# A nanobody against a pentapeptide repeat protein

The target is a pentapeptide repeat-containing protein from the cyanobacterium Nostoc sphaeroides. Its site is made of loops that mix charged side chains, glycines and hydrophobic residues.

Target sequence: MRPHTAFRLCLYSSQKLQGANLVGALLFEVDLSEADLTGVDLTEAHLEKASLQGATLKGASFDSAELLQTNLSGADLTRADLSFTRLKEAIIFDTKFQDACYNRLTKFSQGFDPVSAGMRWIDID

Starting nanobody (VHH): QVQLVESGGGLVQPGGSLRLSCAASGSIGRVKSRGWYRQAPGKQRELVAHIHGLGRTYYADSVKGRFTISRDNAKNTVYLQMNSLKPEDTAVYYCNEQSKKKLGGGYGNFEFYNSWGQGTQVTVSS

The predicted pose of the binder on its target:
């Protein structure tokens, strides 16, 4: 199924997309390796099998995003919002999660420990 | 501020049904989810069901297949349809809203809010 939103955006590796609004974007298998996605809003975006290898994602929102099998190796997710995010089978080798937020409904790859990764729990005050 | 008002609780026989409503008024930031928690006497509050701002739903395993969460955005109201009720479902049911507000001063500066209703009692007597 080809994403409708993708026809309006030329997305490529190393692209500068700071602060972009990509809410609900269909980004299946896209290559955004080493892109500057600082502060990007990817709320409910579909990134299944996409590459974000080495991307800067500081302060990005992945609220309710689908990242099944997404390559996040070397990506910087410092202070990102990963609440409700589905990261099952994501590749997270050498990925920075310092101060990224998560909640009870965030789905991580098997064996991942968000506390050891420096993430912040946000589900209960 | 957000005000959450629950209704629809009551006493029901095992196997019966109830429908809870939670009307929200006011706002704080962007709504991330709304839903229901429950607390039985002497127990910790536990998740029952939530619906995300764009419609994804989540259910506790203990209620999956028996309870259905839905919403009416025009009325700013979420519902919990509870079927096949068991004595173990006896609890005070609380409406919850999670929201996020972006603060100034750079990327990643968020304030998160949990808002709670006063609760409605559901009793399933054998």
């Amino acid at each position: 199924m080809r994403p409708h939103t993708a026809f309006r955006l030329c997305l490529y590796s190393s692209q500068k997309l700071q602060g972009a609004n990509l809410v609900g974007a269909l980004l299946f298998e896209v290559d955004l390796s080493e892109a500057d996605l600082t502060g990007v809003d990817l709320t409910e975006a579909h990134l299944e099998k996409a590459s974000l290898q080495g991307a800067t994602l500081k302060g990005a929102s992945f609220d309710s995003a689908e990242l099944l099998q997404t390559n996040l190796s070397g990506a910087d997710l410092t202070r990102a919002d990963l609440s409700f995010t589905r990261l099952k089978e994501a590749i997270i080798f050498d990925t920075k999660f310092q101060d990224a937020c998560y909640n009870r409904l965030t789905k991580f790859s098997q064996g991942f420990d968000p506390v050891s990764a420096g993430m912040r729990w946000i589900d209960i005050d | 501020q957000v005000q959450l008002v629950e209704s629809g609780g009551g006493l029901v026989q095992p196997g019966g049904s109830l429908r809870l409503s939670c009307a929200a008024s006011g706002s704080i930031g962007r709504v991330k989810s709304r839903g229901w928690y429950r607390q039985a006497p002497g127990k910790q509050r536990e998740l029952v069901a939530h619906i995300h701002g764009l419609g994804r739903t989540y259910y506790a395993d203990s209620v999956k297949g028996r309870f259905t969460i839905s919403r009416d955005n025009a009325k700013n109201t979420v519902y919990l349809q509870m079927n096949s009720l068991k004595p173990e479902d006896t609890a005070v049911y609380y409406c919850n809203e999670q929201s996020k507000k972006k603060l100034g001063g750079g990327y990643g500066n968020f304030e998160f809010y949990n808002s709670w209703g006063q609760g409605t009692q559901v009793t399933v007597s054998s």

All structures and binding effects here are computed, and none is measured. Each mutant is compared with its parent, the best design so far. Substituted residues belong to the binder, and the partners they touch belong to the target. Numbering runs sequentially along each chain rather than by an antibody scheme.

## Around the target's Asp63 and Asp81

What happens with leucine in place of Lys32, arginine in place of His52 and tyrosine in place of Phe112? In CDR1, Lys32 forms salt bridges with Asp63 and Asp81. CDR2's His52 touches Ser64 and Phe84, and CDR3's Phe112 rests against Asp81, Cys101 and Ile122.

Result: Predicted binding is reduced, and the mutant cannot be placed reliably on the target. Losing the lysine's salt bridges is one plausible cause.

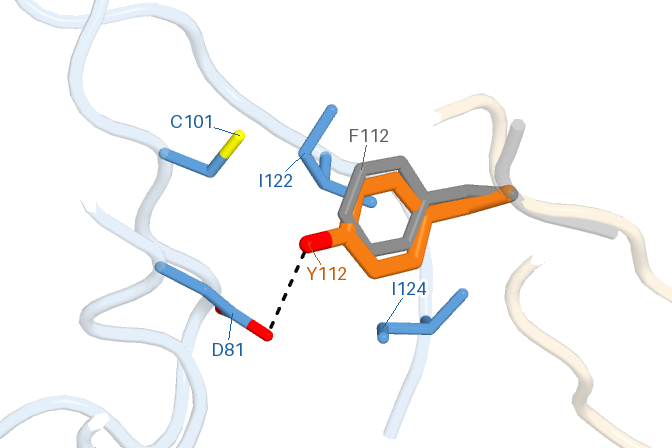
Tyrosine (new, orange) in place of Phe112 (old, gray), with target Asp81, Cys101 and Ile122 in blue. Only one of the repeated predictions is pictured each time, with dashes for its possible hydrogen bonds; the description keeps to bonds found in a majority of the models.

What about lysine in place of His52, threonine in place of Arg30 and leucine in place of Gly106? His52 hydrogen-bonds to Ser64, Arg30 grazes Asp41, Thr43 and Ser61, and CDR3's Gly106 has no steady partner.

Result: This mutant is more likely to bind, by the model, and becomes the parent. Lys52 keeps the Ser64 bond and pairs with Asp63, Leu106 brushes a glycine-rich patch around Gly19 and Gly39, and Thr30 sits free. Either the charge pair or the added nonpolar surface may help.

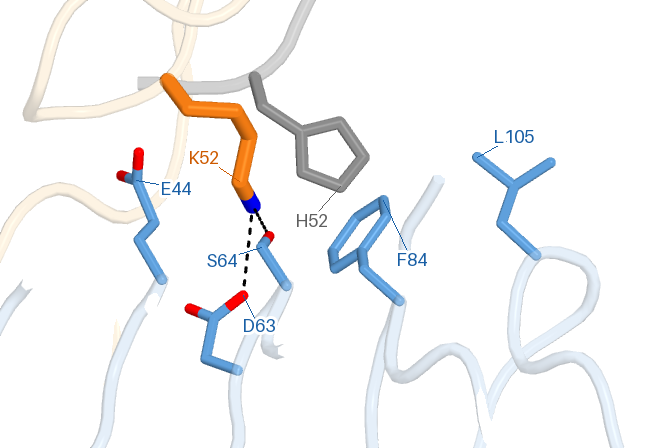
Lysine in place of His52, near target Asp63, Ser64 and Phe84.

## Leu54 and the CDR3 rings

How does the design respond to methionine in place of Leu54, arginine in place of Leu106 and asparagine in place of Phe110? CDR2's Leu54 lies against Val23 and Glu44, Leu106 skims the glycine-rich patch, and Phe110 covers Ala60 and Asp81.

Result: Predicted binding falls sharply, and no dependable complex emerges. Exchanging two hydrophobic side chains for polar ones may remove useful packing.

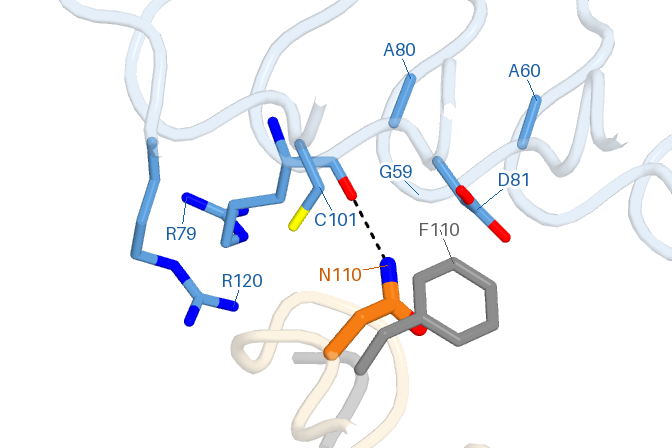
Asparagine in place of Phe110, near target Ala60, Asp81 and Arg120.

What follows from arginine in place of Leu54 and asparagine in place of Phe112? The leucine adjoins acidic Glu44, while the ring's partners include Ile122 and Ile124.

Result: The pair is predicted to weaken binding greatly, leaving the binder's position uncertain. Any attraction between arginine and Glu44 apparently fails to offset the lost hydrophobic contact.

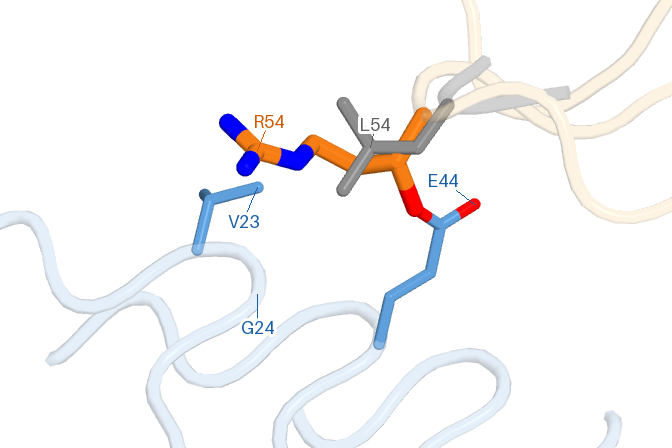
Arginine in place of Leu54, near target Val23, Gly24 and Glu44.

And with glycine in place of Leu54 and leucine in place of Phe112, where the same contacts are at stake?

Result: Binding is far less likely, by the model, again without a settled arrangement. Neither substitution adds a polar group, so size and shape probably matter at one or both positions.

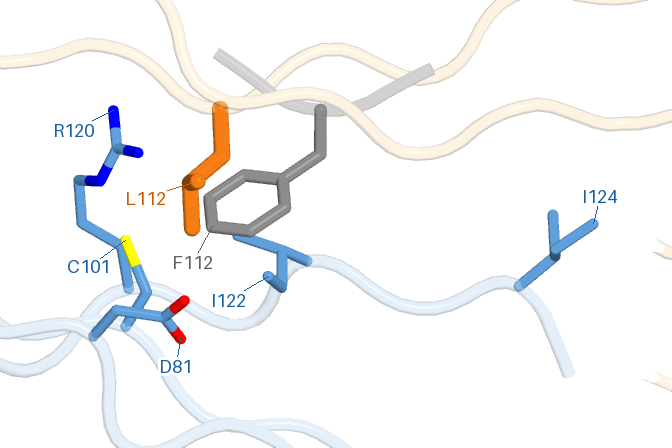
Leucine in place of Phe112, near target Asp81, Cys101 and Ile122.

What do two hydroxyls do, with tyrosine in place of both Phe110 and Phe112? Both parent rings lean on Asp81.

Result: Predicted binding is reduced, although Tyr110 hydrogen-bonds to the Gly59 backbone and Tyr112 to Asp81. These bonds may not repay the cost of stripping water from the hydroxyls.

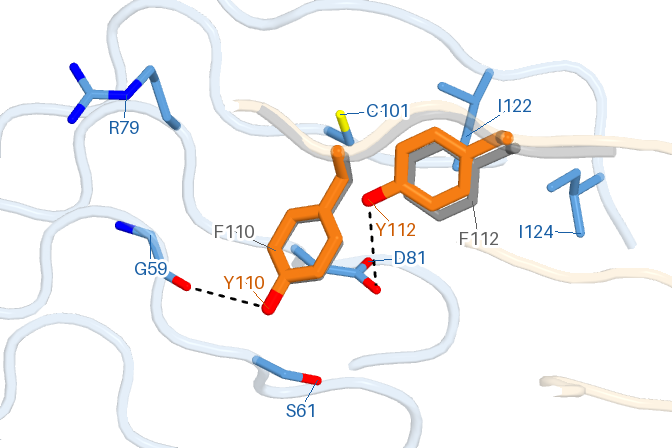
Tyrosines in place of Phe110 and Phe112, near target Gly59, Asp81 and Ile122.

## The target's glycines, Arg79 and tail

How does arginine in place of Lys102 fare alongside glycine in place of Asn109? Within CDR3, Lys102 hydrogen-bonds to the Gly59 backbone and Asn109 to Arg79.

Result: Predicted binding is improved, and both substitutions carry forward. Arg102 bonds to the backbones of Gly39 and Gly59, while Gly109 only grazes Arg79. Arginine's broad guanidinium group plausibly suits two exposed carbonyls, though glycine's flexibility could also contribute.

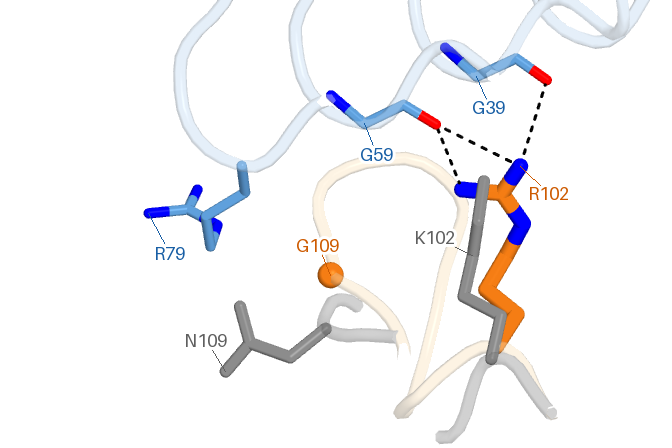
Arginine in place of Lys102 and glycine in place of Asn109, near target Gly39, Gly59 and Arg79.

What comes of asparagine in place of Arg102, valine in place of Gly109 and tyrosine in place of Phe112? The parent residues meet the two glycines, Arg79 and the Ile122 region, respectively.

Result: The model makes this mutant much less likely to bind. Tyr112 bonds to Asp81, but Asn102 and Val109 have no lasting partners. Asparagine is probably too short to span the glycines.

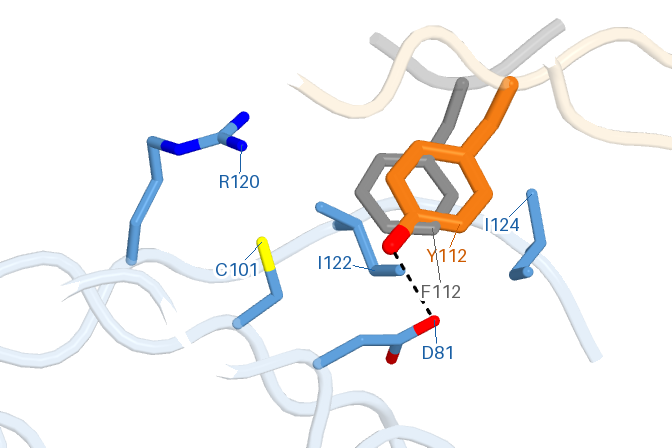
Tyrosine in place of Phe112, near target Asp81, Ile122 and Ile124.

What changes with histidine in place of both Tyr107 and Asn114? Tyr107 touches Thr38 and bonds through its backbone to Arg79. Asn114 bonds to the backbone of Asp123, in the target's C-terminal tail.

Result: The substitutions are predicted to strengthen binding, and both are kept. His107 retains only the Arg79 bond, while His114 and the binder's framework Tyr37 settle against Ile124. Better burial of that isoleucine may explain the gain.

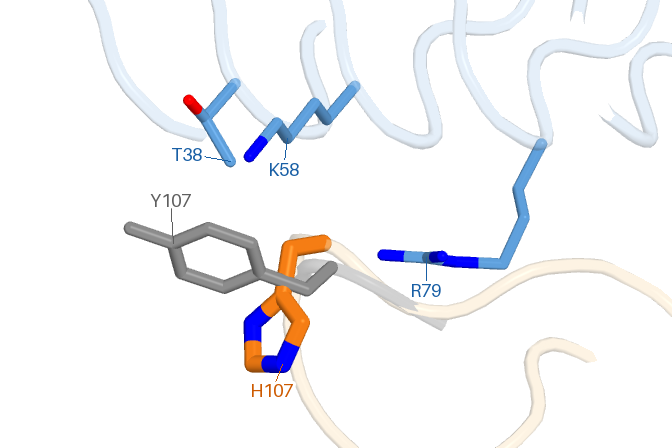
Histidine in place of Tyr107, near target Thr38, Lys58 and Arg79.

Where do threonine in place of Leu54 and tyrosine in place of Arg102 lead? Leu54 now touches His4 and Glu44, and Arg102 links Gly39 and Gly59.

Result: Predicted binding is greatly reduced. Thr54 hydrogen-bonds to Glu44 but leaves His4, and Tyr102 merely skims the glycines. Lost leucine packing and lost arginine bonds could both be responsible.

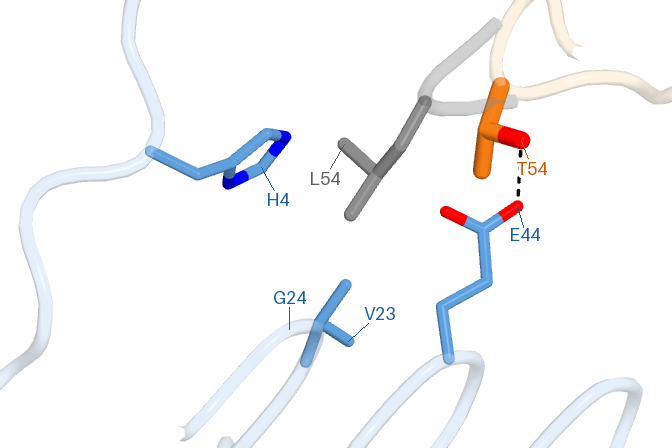
Threonine in place of Leu54, near target His4, Val23 and Glu44.

What is the effect of aspartate in place of Gly108, with leucine in place of both Phe110 and Phe112? Gly108 lightly touches Gly59 and Arg79, while the rings cover Gly59, Asp81, Cys101 and Ile122.

Result: A large loss of binding is predicted. The leucines scarcely reach the target, Asp108 only brushes Arg79, and the binder's Lys32 loses its salt bridges. The flat rings may help seat that neighbouring charge network.

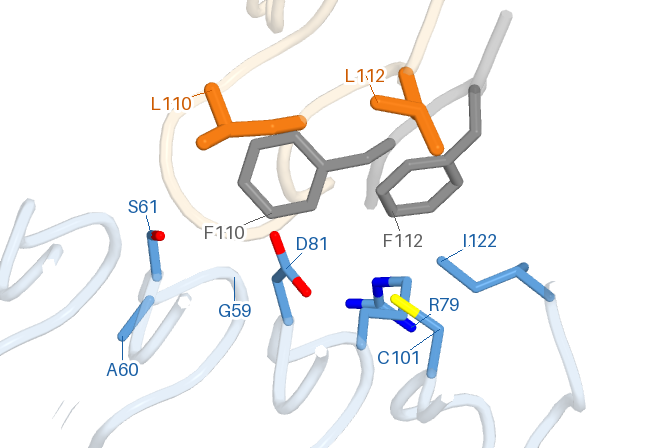
Leucines in place of Phe110 and Phe112, near target Ser61, Asp81 and Ile122.

## CDR2 and its neighbouring loops

What happens with tyrosine in place of Lys52, phenylalanine in place of Gly108 and arginine in place of Gly109? Lys52 engages Asp63, Ser64 and Phe84, and both glycines lie close to Arg79.

Result: Binding becomes far less likely, by the model. Tyr52 keeps only Phe84, and neither Phe108 nor Arg109 gains a firm contact. Bulk at the glycines may strain CDR3, but this cannot be separated from the change at 52.

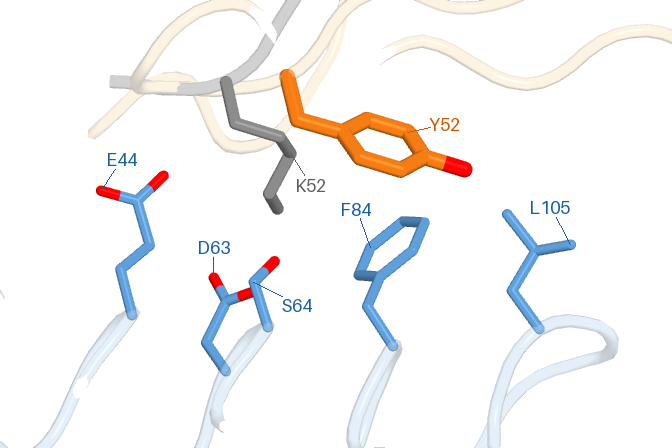
Tyrosine in place of Lys52, near target Asp63, Ser64 and Phe84.

How about tyrosine in place of both Gly55 and Phe110, with phenylalanine in place of Leu106? Gly55 grazes Glu44, Phe110 meets Gly59 and Asp81, and Leu106 covers Gln18, Gly19, Thr38 and Gly39.

Result: These substitutions are predicted to weaken binding. Tyr55 finds no stable partner, Phe106 loses Gln18 but gains a backbone bond with Gly39, and Tyr110 again bonds to Gly59. Burying that hydroxyl may again be costly.

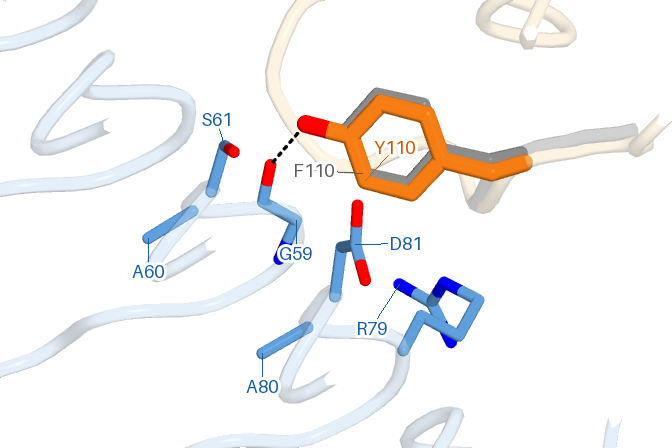
Tyrosine in place of Phe110, near target Gly59, Ala60 and Asp81.

What do glycine in place of Leu106 and tyrosine in place of His107, both starting residues, do now? Leu106 covers the glycine-rich patch, and the His107 backbone bonds to Arg79.

Result: Predicted binding is essentially unchanged, so the parent stays. Gly106 makes only glancing contacts, while Tyr107 lies against Thr38 and Lys58, perhaps compensating.

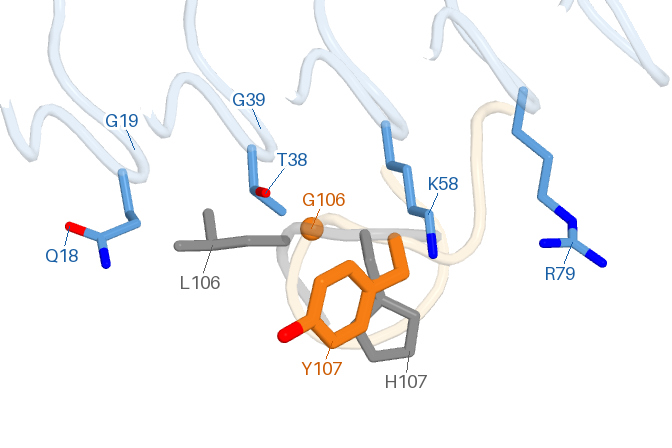
Glycine in place of Leu106 and tyrosine in place of His107, near target Gly19, Thr38 and Lys58.

How does CDR2 respond to leucine in place of His50, phenylalanine in place of Lys52 and arginine in place of Gly53? His50 and Lys52 touch Phe84, Lys52 also bonds to Asp63 and Ser64, and the Gly53 backbone bonds to Glu44.

Result: Predicted binding is improved, giving a new parent. Leu50 and Phe52 rest on Phe84, while Arg53 keeps the Glu44 bond, touches Thr43 and forms a salt bridge with Asp41. That charge pair and a more hydrophobic setting for Phe84 seem to outweigh the lysine's lost bonds.

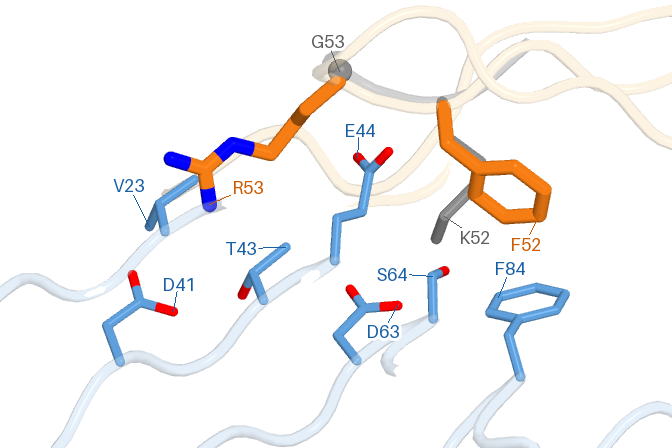
Phenylalanine in place of Lys52 and arginine in place of Gly53, near target Asp41, Glu44 and Phe84.

What follows from tyrosine in place of Lys32, phenylalanine in place of Gln98 and glutamate in place of His107? Lys32 bonds to Asp63, Asp81 and Ser83, CDR3's Gln98 skims Phe84 and Ile124, and His107 meets Arg79.

Result: Predicted binding drops steeply, even though Tyr32 bonds to Ser64, Phe98 presses against Phe84 and Ile124, and Glu107 pairs with Arg79. Depriving the two aspartates of the lysine's charge probably costs more than these contacts return.

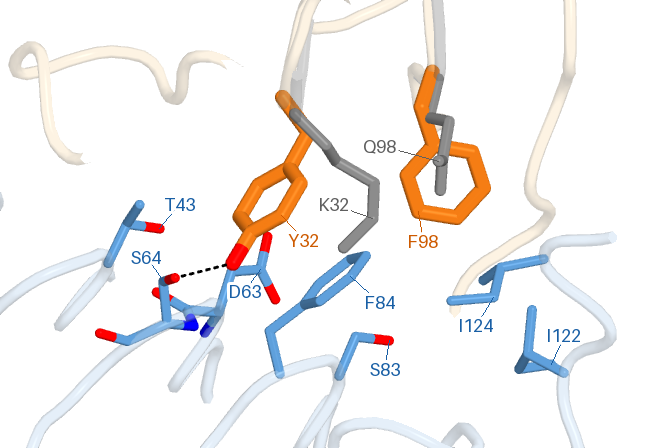
Tyrosine in place of Lys32 and phenylalanine in place of Gln98, near target Asp63, Phe84 and Ile124.

What about isoleucine in place of Leu54 and glycine in place of Tyr58? Leu54 touches Pro3, Val23 and Glu44, and Tyr58 lies on Leu105.

Result: The mutant is much less likely to bind, by the model. Ile54 touches only Glu44, without its backbone bond, and Gly58 loses Leu105. Branching nearer the backbone may fit poorly, though the missing ring could matter as much.

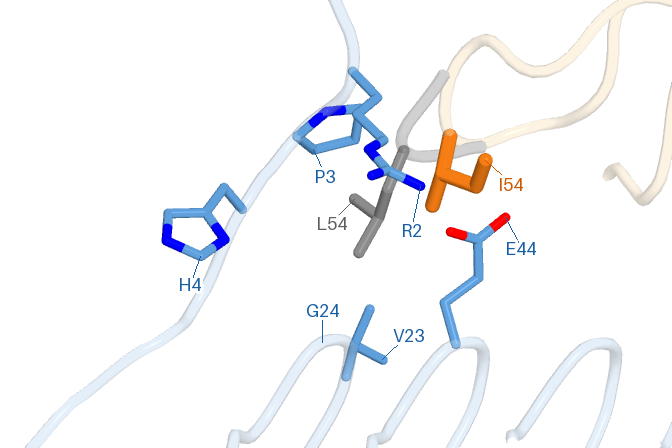
Isoleucine in place of Leu54, near target Pro3, Val23 and Glu44.

## The whole interface

The best design is predicted to bind far better than the start. It carries Thr30, Leu50, Phe52, Arg53, Arg102, Leu106, His107, Gly109 and His114.

Final sequence: QVQLVESGGGLVQPGGSLRLSCAASGSIGTVKSRGWYRQAPGKQRELVALIFRLGRTYYADSVKGRFTISRDNAKNTVYLQMNSLKPEDTAVYYCNEQSKKRLGGLHGGFEFYHSWGQGTQVTVSS

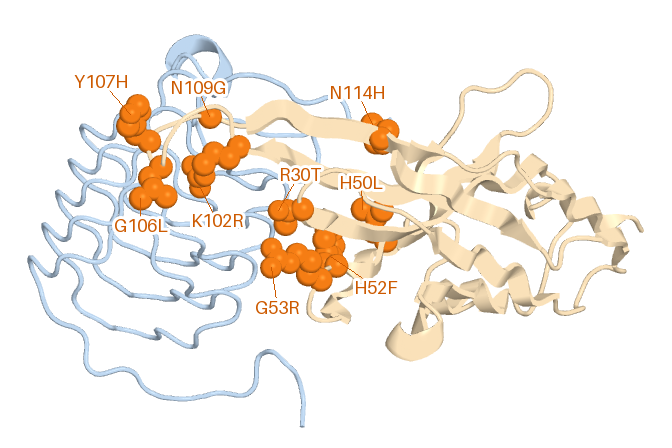
The final complex, with the target pale blue, the binder pale orange and side chains that differ from the start as orange spheres.

Since every mutant combines substitutions, each positional preference is an inference. The predictions favor positive charges facing the target's aspartates: Lys32 at Asp63 and Asp81, Lys100 at Asp81, and Arg53 at Asp41. They also favor a long hydrogen-bond donor, Arg102, across the target's glycine backbones.

Around these, they favor closely fitting hydrophobic side chains on the binder: leucine at 54, phenylalanines at 110 and 112, Leu50 and Phe52 against target Phe84, and rings at 37 and 114 against target Ile124. Binder positions 106 and 107 appear more forgiving.

The predictions argue against removing the charge at 32, replacing Leu54, enlarging the glycines at 108 and 109, or making the two CDR3 phenylalanines smaller or more polar, even when a new hydrogen bond comes in exchange.